# Mutations at the interface between an antibody Fv and a Toprim domain-containing protein

The surface covered by the binder is a patch of helices, strands and connecting loops on a Toprim domain-containing protein from Planococcaceae. Glutamates lie among its aromatic and aliphatic side chains. All structures and changes in binding described here are computed, and none has been measured.

Target sequence: MHAVLVVEGKTDARAVRRVVHSNVAILQTYGTMSEYDIEQLLEPYESEPLFTMFDRDRTGDRLRAQCDALFFEAVHLVPPEPNVEVAETPPDVLRLIVAPYYALRKKDWL

Starting Fv: VH: EVQLVESGGGLVQPGGSLRLSCAASGFDIRFRYMHWVRQAPGKGLEWVASINPVYGKIYYADSVKGRFTISADTSKNTAYLQMNSLRAEDTAVYYCARLKFGFVFEYWGQGTLVTVSS VL: DIQMTQSPSSLSASVGDRVTITCRASQSISDYLAWYQQKPGKAPKLLIYSTSNLHSGVPSRFSGSRSGTDFTLTISSLQPEDFATYYCQQSSGGIATFGQGTKVEIK

Modelled complex:
Amino acid sequence: MHAVLVVEGKTDARAVRRVVHSNVAILQTYGTMSEYDIEQLLEPYESEPLFTMFDRDRTGDRLRAQCDALFFEAVHLVPPEPNVEVAETPPDVLRLIVAPYYALRKKDWL
Amino acid sequence: EVQLVESGGGLVQPGGSLRLSCAASGFDIRFRYMHWVRQAPGKGLEWVASINPVYGKIYYADSVKGRFTISADTSKNTAYLQMNSLRAEDTAVYYCARLKFGFVFEYWGQGTLVTVSS
Amino acid sequence: DIQMTQSPSSLSASVGDRVTITCRASQSISDYLAWYQQKPGKAPKLLIYSTSNLHSGVPSRFSGSRSGTDFTLTISSLQPEDFATYYCQQSSGGIATFGQGTKVEIK
Repeated sequence: MHAVLVVEGKTDARAVRRVVHSNVAILQTYGTMSEYDIEQLLEPYESEPLFTMFDRDRTGDRLRAQCDALFFEAVHLVPPEPNVEVAETPPDVLRLIVAPYYALRKKDWL
Repeated sequence: EVQLVESGGGLVQPGGSLRLSCAASGFDIRFRYMHWVRQAPGKGLEWVASINPVYGKIYYADSVKGRFTISADTSKNTAYLQMNSLRAEDTAVYYCARLKFGFVFEYWGQGTLVTVSS
Repeated sequence: DIQMTQSPSSLSASVGDRVTITCRASQSISDYLAWYQQKPGKAPKLLIYSTSNLHSGVPSRFSGSRSGTDFTLTISSLQPEDFATYYCQQSSGGIATFGQGTKVEIK
């Protein structure tokens, strides 16, 4: 069982990699993708727990809406104020965001 | 591979109770809506109820509200439909189903027959 | 609640015929409409999702389209295995609604 965490770009992926279990698949949208492109990205993982972590801004809101159109069961993790960008959110804050979810957190994978 | 296996159907008198089970494999039901869909003999498909165990969201069709209770045991990866105050019109094959991509029923069980008759 | 009105309730056709089935939503559902085929004694099978996308393994004689809230399933040249009952379906959040079905019978 591998959870999937979708982020916008490479720097976001590096930031979240440090705080999630190594078995979590981190996927990148590379900004705004068509619904077809998102469907192709997610198809191999449609039976896995799906999480997103996009920036707390208009682009992030649009990406969350696109994921909801294809997979409304997704869990959206959003940087808490005052943070906006995932890549610039402190690791301790990112760790607190993922901690409630056994499918993501490091210590409960065993 | 995703598999859904219903059980618990049978013959019951009007006013009686029955509990259906849906054992799931190939995914974790905590992160999915599990659905019950029924089909009376010779009739069309009728959605009955759904549950998302993680968020505690539960929905019922008007025809069953107050009489049926959907639940899940995530440790057994199993959903349940408790049917109380059964009526003749509840006679149907009951399917357990799961969505693909959140809006289309890709995965169905084989169905379990519930007959409500004197 | 969204109502799905499917027509006709039944039709008779011959092998090779073009068949159309219509489903009307009581309000906008965008493209989130699926079509299913069901044969007696079997669970429904997904044919088309998101209005016009063929599910894996579905023959290309099946197609779907939309005009506003009216959705159409078309079988371009009916085959013997296509005699079945067809349902449209939409879902919103955790709730789903099916049309009442269209039985396609051999003439």

Binder residues carry the prefix HC (heavy chain) or LC (light chain) and are numbered sequentially along each chain; residues without a prefix belong to the target. Each mutant is made from, and compared with, the incumbent, meaning the best design so far.

## HC CDR3 and CDR1

HC R98N, at the base of CDR3, is a predicted loss for binding. A long cationic side chain gives way to a short neutral amide, plausibly a poor exchange near an acidic surface. Neither the starting design nor the mutant has a reliable placement on the target, so contacts cannot confirm this.

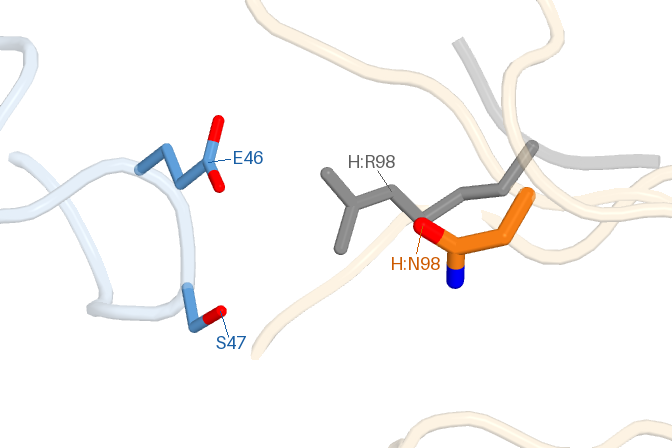
HC R98N near target E46 and S47, with the old side chain in gray, the new one in orange and target residues in blue. Here and below, any dashes link polar atoms that lie close in one sampled model; the text counts only contacts that most of the models share.

HC F101N, in the middle of CDR3, is expected to weaken binding. The mutation trades an aromatic ring for a small polar group and may remove surface that could be buried. The binding mode is uncertain both before and after.

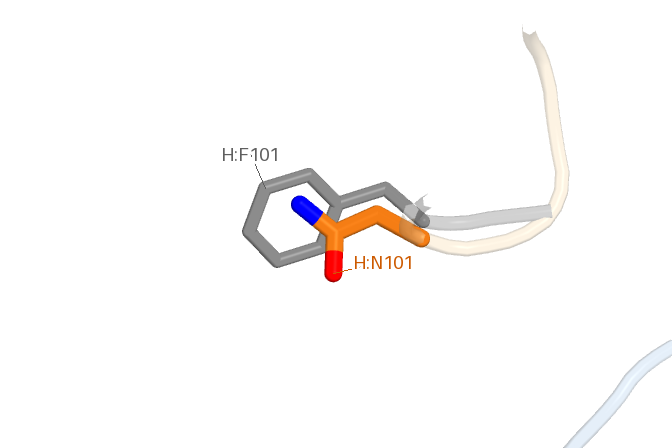
HC F101N, with the old binder laid onto the new pose and no target residue near enough to draw.

In simulations of the complex, the CDR1 mutant HC Y33K is predicted to bind less favorably than the incumbent. No dependable contacts are available to explain this, but the result suggests that added positive charge is not sufficient in itself.

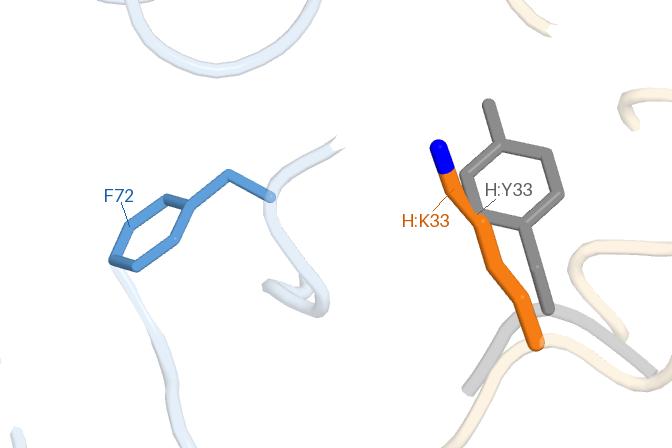
HC Y33K near target F72, with the old binder laid onto the new pose.

HC Y107F, at the end of CDR3, is a computed loss for binding. Only a hydroxyl is removed, which suggests a role for hydrogen bonding, although the geometry is again unresolved. The starting design remains the incumbent.

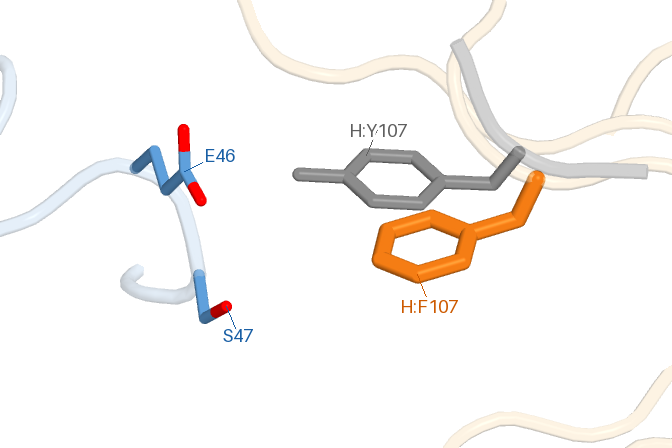
HC Y107F near target E46 and S47.

## HC CDR2 and the middle of CDR3

HC Y55R, in CDR2, is expected to strengthen binding greatly, and the mutant becomes the incumbent. The previously ill-defined complex now adopts a clear arrangement, in which HC R55 hydrogen-bonds to the backbone of target F72 and A74 and lies against E73. A guanidinium group can donate to several carbonyls at once, which probably suits this loop better than the lone hydroxyl of tyrosine.

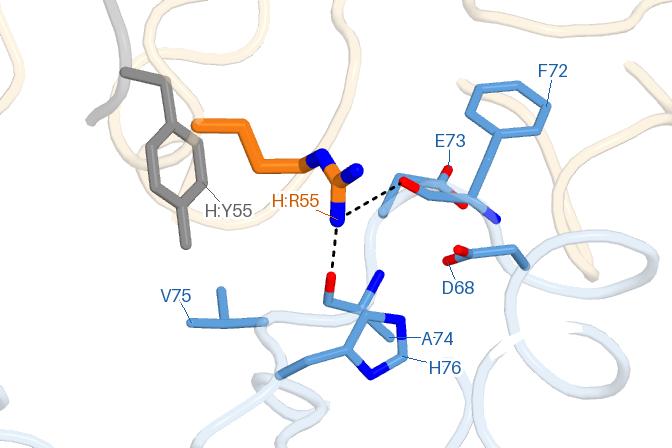
HC Y55R with target D68 and the stretch from F72 to H76.

In the modelled complex, HC F101V is predicted to bind far less favorably than the incumbent. The phenylalanine rests against target E43 and F71, whereas with valine the Fv can no longer be placed reliably. Together with the asparagine mutant, this suggests that the position needs a large ring and that a small hydrophobic group is no substitute.

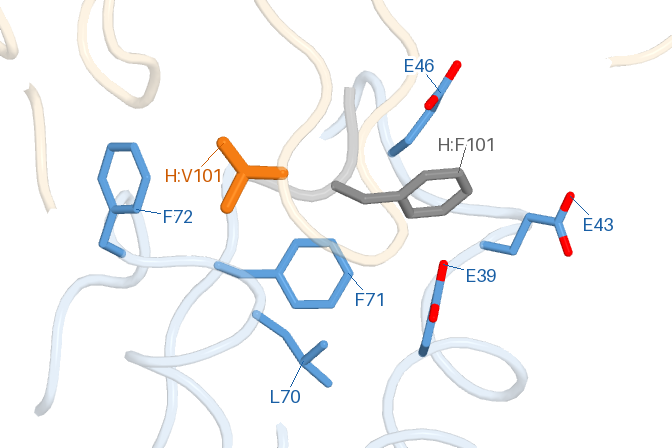
HC F101V, laid onto the earlier design's pose, with target E39, E43, E46, L70, F71 and F72.

The CDR2 pair HC N52R and HC R55L is a large predicted loss for binding. In the incumbent, HC N52 only grazes target E73, while HC R55 holds the backbone of F72 and A74. The mutant has no well-defined binding mode. A leucine side chain cannot form those hydrogen bonds, and a nearby arginine apparently does not compensate, although the two effects cannot be separated.

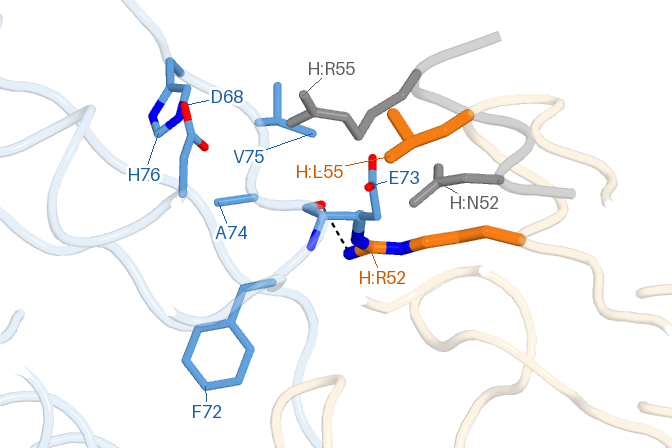
HC N52R and HC R55L with target D68 and the stretch from F72 to H76.

HC F103R, in CDR3, is expected to make binding much stronger, and the mutation is carried forward. The phenylalanine makes only glancing contact with target L70, while the arginine hydrogen-bonds to the backbone of A69. Carbonyls near the end of a helix often lack partners within it, so a long cationic donor is likely a good match.

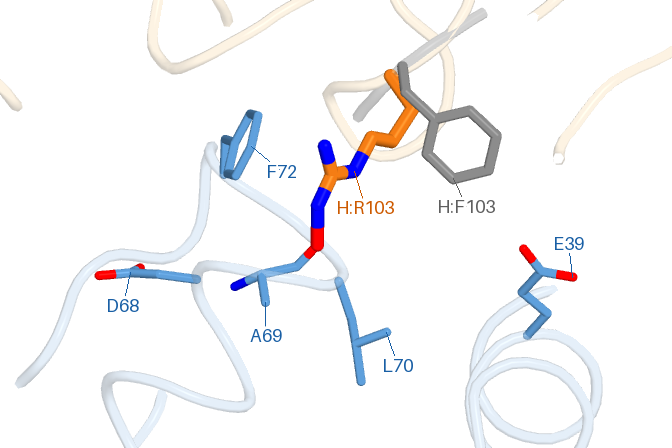
HC F103R with target E39, D68, A69, L70 and F72.

## The HC CDRs along the target loops

In simulations, the CDR1 mutant HC R30Y is predicted to bind more favorably than the incumbent, which it replaces. The arginine lies against target Y102, yet the tyrosine makes no persistent contact. Elsewhere, HC R55 gains a hydrogen bond to the backbone of E73. The local contacts do not explain the improvement, which may reflect a small shift in how the Fv sits.

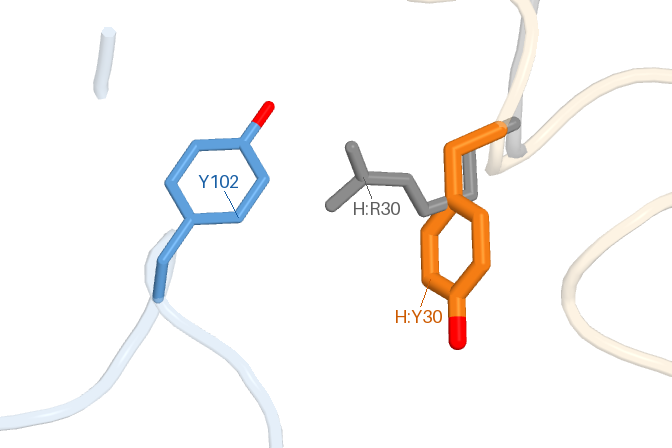
HC R30Y near target Y102.

HC R55G combined with HC K100Y is a modelled loss for binding. Glycine gives up the hydrogen bonds to the backbone of target F72, E73 and A74, along with the packing against E73. In CDR3, tyrosine preserves contact with E46 but replaces the lysine's salt bridge to E43 with a hydrogen bond. Both mutations remove positive charge from an acidic interface, and either could be responsible.

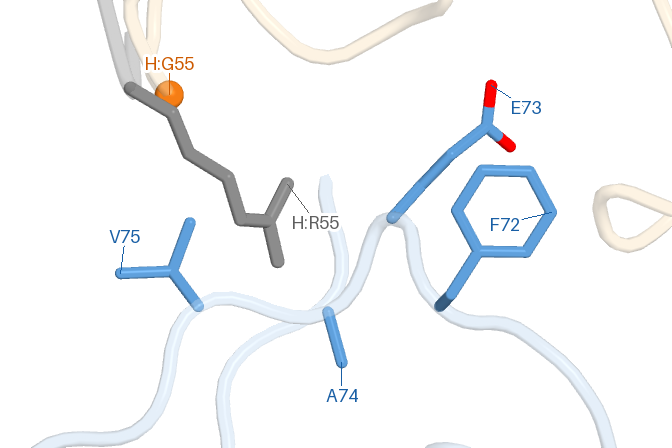
HC R55G with target F72, E73, A74 and V75.

HC N52M and HC V54L, both in CDR2, are together expected to strengthen binding, and both enter the incumbent. Methionine reaches target E73, where asparagine has no lasting contact, and leucine meets Y101, whereas valine touches V75. HC Y30 also settles against Y102. The longer nonpolar side chains may fill the interface better, but neither can be credited alone.

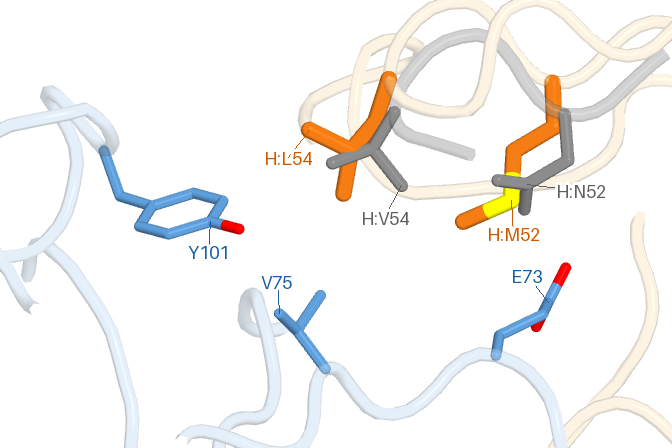
HC N52M and HC V54L with target E73, V75 and Y101.

In complex with the target, the mutant carrying HC Y33L and HC R55K is computed to bind less favorably than the incumbent. Leucine retains the tyrosine's packing against target F72 and E73 and its main-chain hydrogen bond to E73. Lysine still bonds to the F72 backbone but loses A74 and E73, and HC L99 parts from F72. An amine probably cannot span the loop as a guanidinium does, although removal of the tyrosine ring may also contribute.

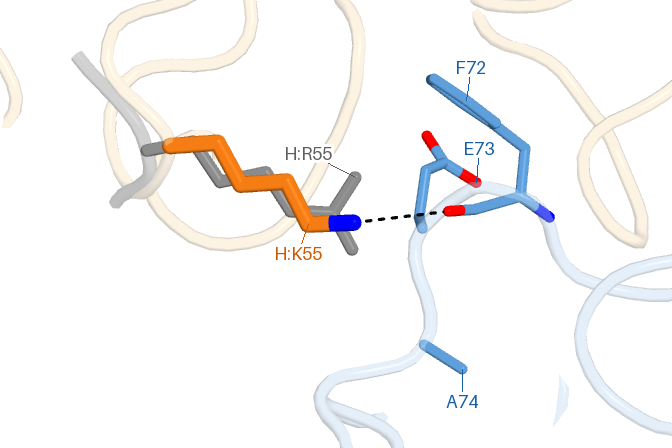
HC R55K with target F72, E73 and A74.

## LC CDR1 beside the target helices

LC Y32W is predicted to be roughly binding-neutral and is not retained. Tyrosine and tryptophan each rest against target A69, so the larger ring appears to find nothing further to engage.

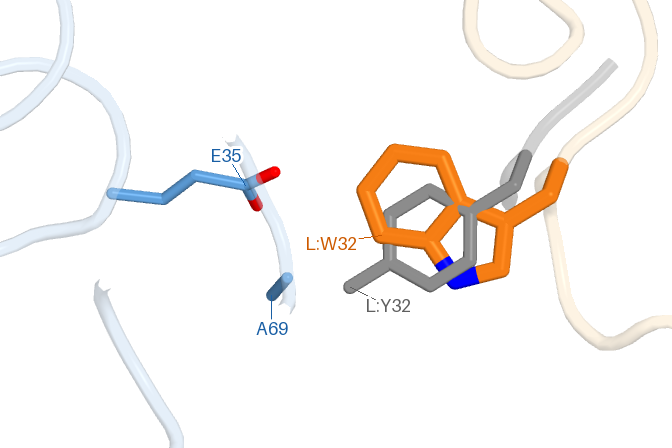
LC Y32W near target E35 and A69.

## The base of HC CDR3 and the neighboring CDRs

HC R98L is expected to weaken binding. The arginine forms a salt bridge with target E46 and a hydrogen bond to S47, while leucine has no stable partner on the target. The surrounding charges also rearrange: HC R32 loses its salt bridge to E46, HC K100 gains one, and HC E106 comes close to the like-charged E46. Since asparagine also fares worse here, the arginine probably helps to organize the charges around this glutamate.

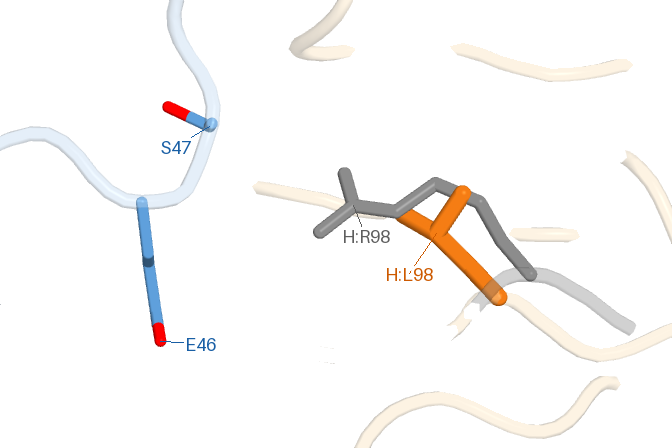
HC R98L with target E46 and S47.

In the simulated complex, the mutant combining HC F27Y in CDR1 with HC L54Y in CDR2 is predicted to bind less favorably than the incumbent. HC Y27 only brushes target S47, against which the phenylalanine packs. HC Y54 keeps the leucine's contact with Y101, adds a hydrogen bond to it and reaches V75, as HC F31 now does. However, HC R55 loses its packing against E73, and LC Y32 leaves A69. The new contacts may come at the cost of the overall fit, with neither mutation isolated as the cause.

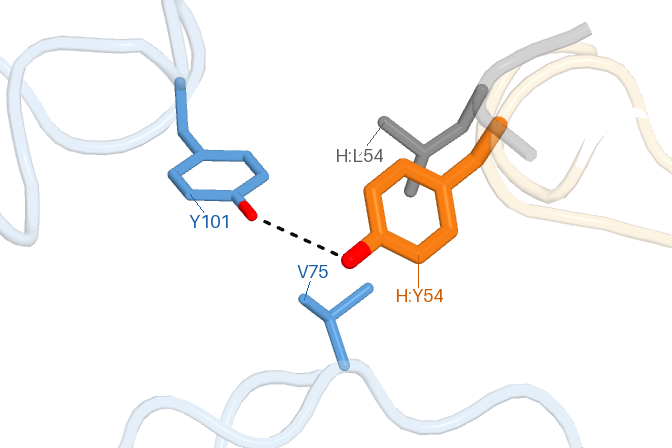
HC L54Y with target V75 and Y101.

## The whole interface

The best design overall carries HC R30Y, HC N52M, HC V54L, HC Y55R and HC F103R, with the LC unchanged. It is predicted to bind far better than the starting Fv, and its interface is modelled with confidence.

Final Fv: VH: EVQLVESGGGLVQPGGSLRLSCAASGFDIYFRYMHWVRQAPGKGLEWVASIMPLRGKIYYADSVKGRFTISADTSKNTAYLQMNSLRAEDTAVYYCARLKFGRVFEYWGQGTLVTVSS VL: DIQMTQSPSSLSASVGDRVTITCRASQSISDYLAWYQQKPGKAPKLLIYSTSNLHSGVPSRFSGSRSGTDFTLTISSLQPEDFATYYCQQSSGGIATFGQGTKVEIK

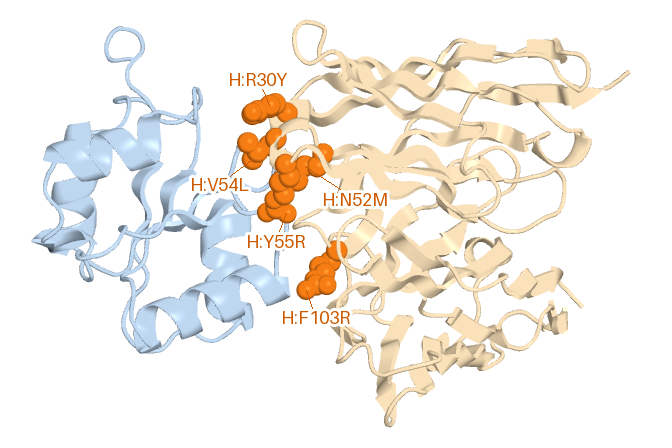
The final complex, with the target in pale blue, the binder in pale orange and the side chains that differ from the start as orange spheres.

The predictions favor arginine where the target exposes its backbone. HC R55 bonds to F72 and A74, HC R103 bonds to A69, and each gives a large computed gain as a single mutation. The target's glutamates call for well-placed cations and hydrogen-bond donors: HC R98 and HC Y107 at E46, HC R32 at E46 and E73, HC K100 at E43 and LC Y49 at E39. Of these, only HC R98 and HC Y107 are tested individually.

For packing, the models favor a large aromatic side chain at HC 101, where phenylalanine lies against target E39, L42, E43, E46 and F71. They also favor keeping HC Y33 against F72 and E73 and, as a pair, the nonpolar HC M52 and HC L54 against E73 and Y101. Tyrosine is preferred to arginine at HC 30, beside Y102, while the unmutated HC F31 covers P49, F51, Y102 and A103.

The predictions disfavor shrinking HC F101, neutralizing HC R98, removing the HC Y107 hydroxyl and placing lysine at HC 33. Every mutant that replaces HC R55, even with lysine, is also computed to bind less well, although each carries a second mutation. On this acidic surface, positive charge appears to help where it reaches a specific carboxylate or backbone carbonyl.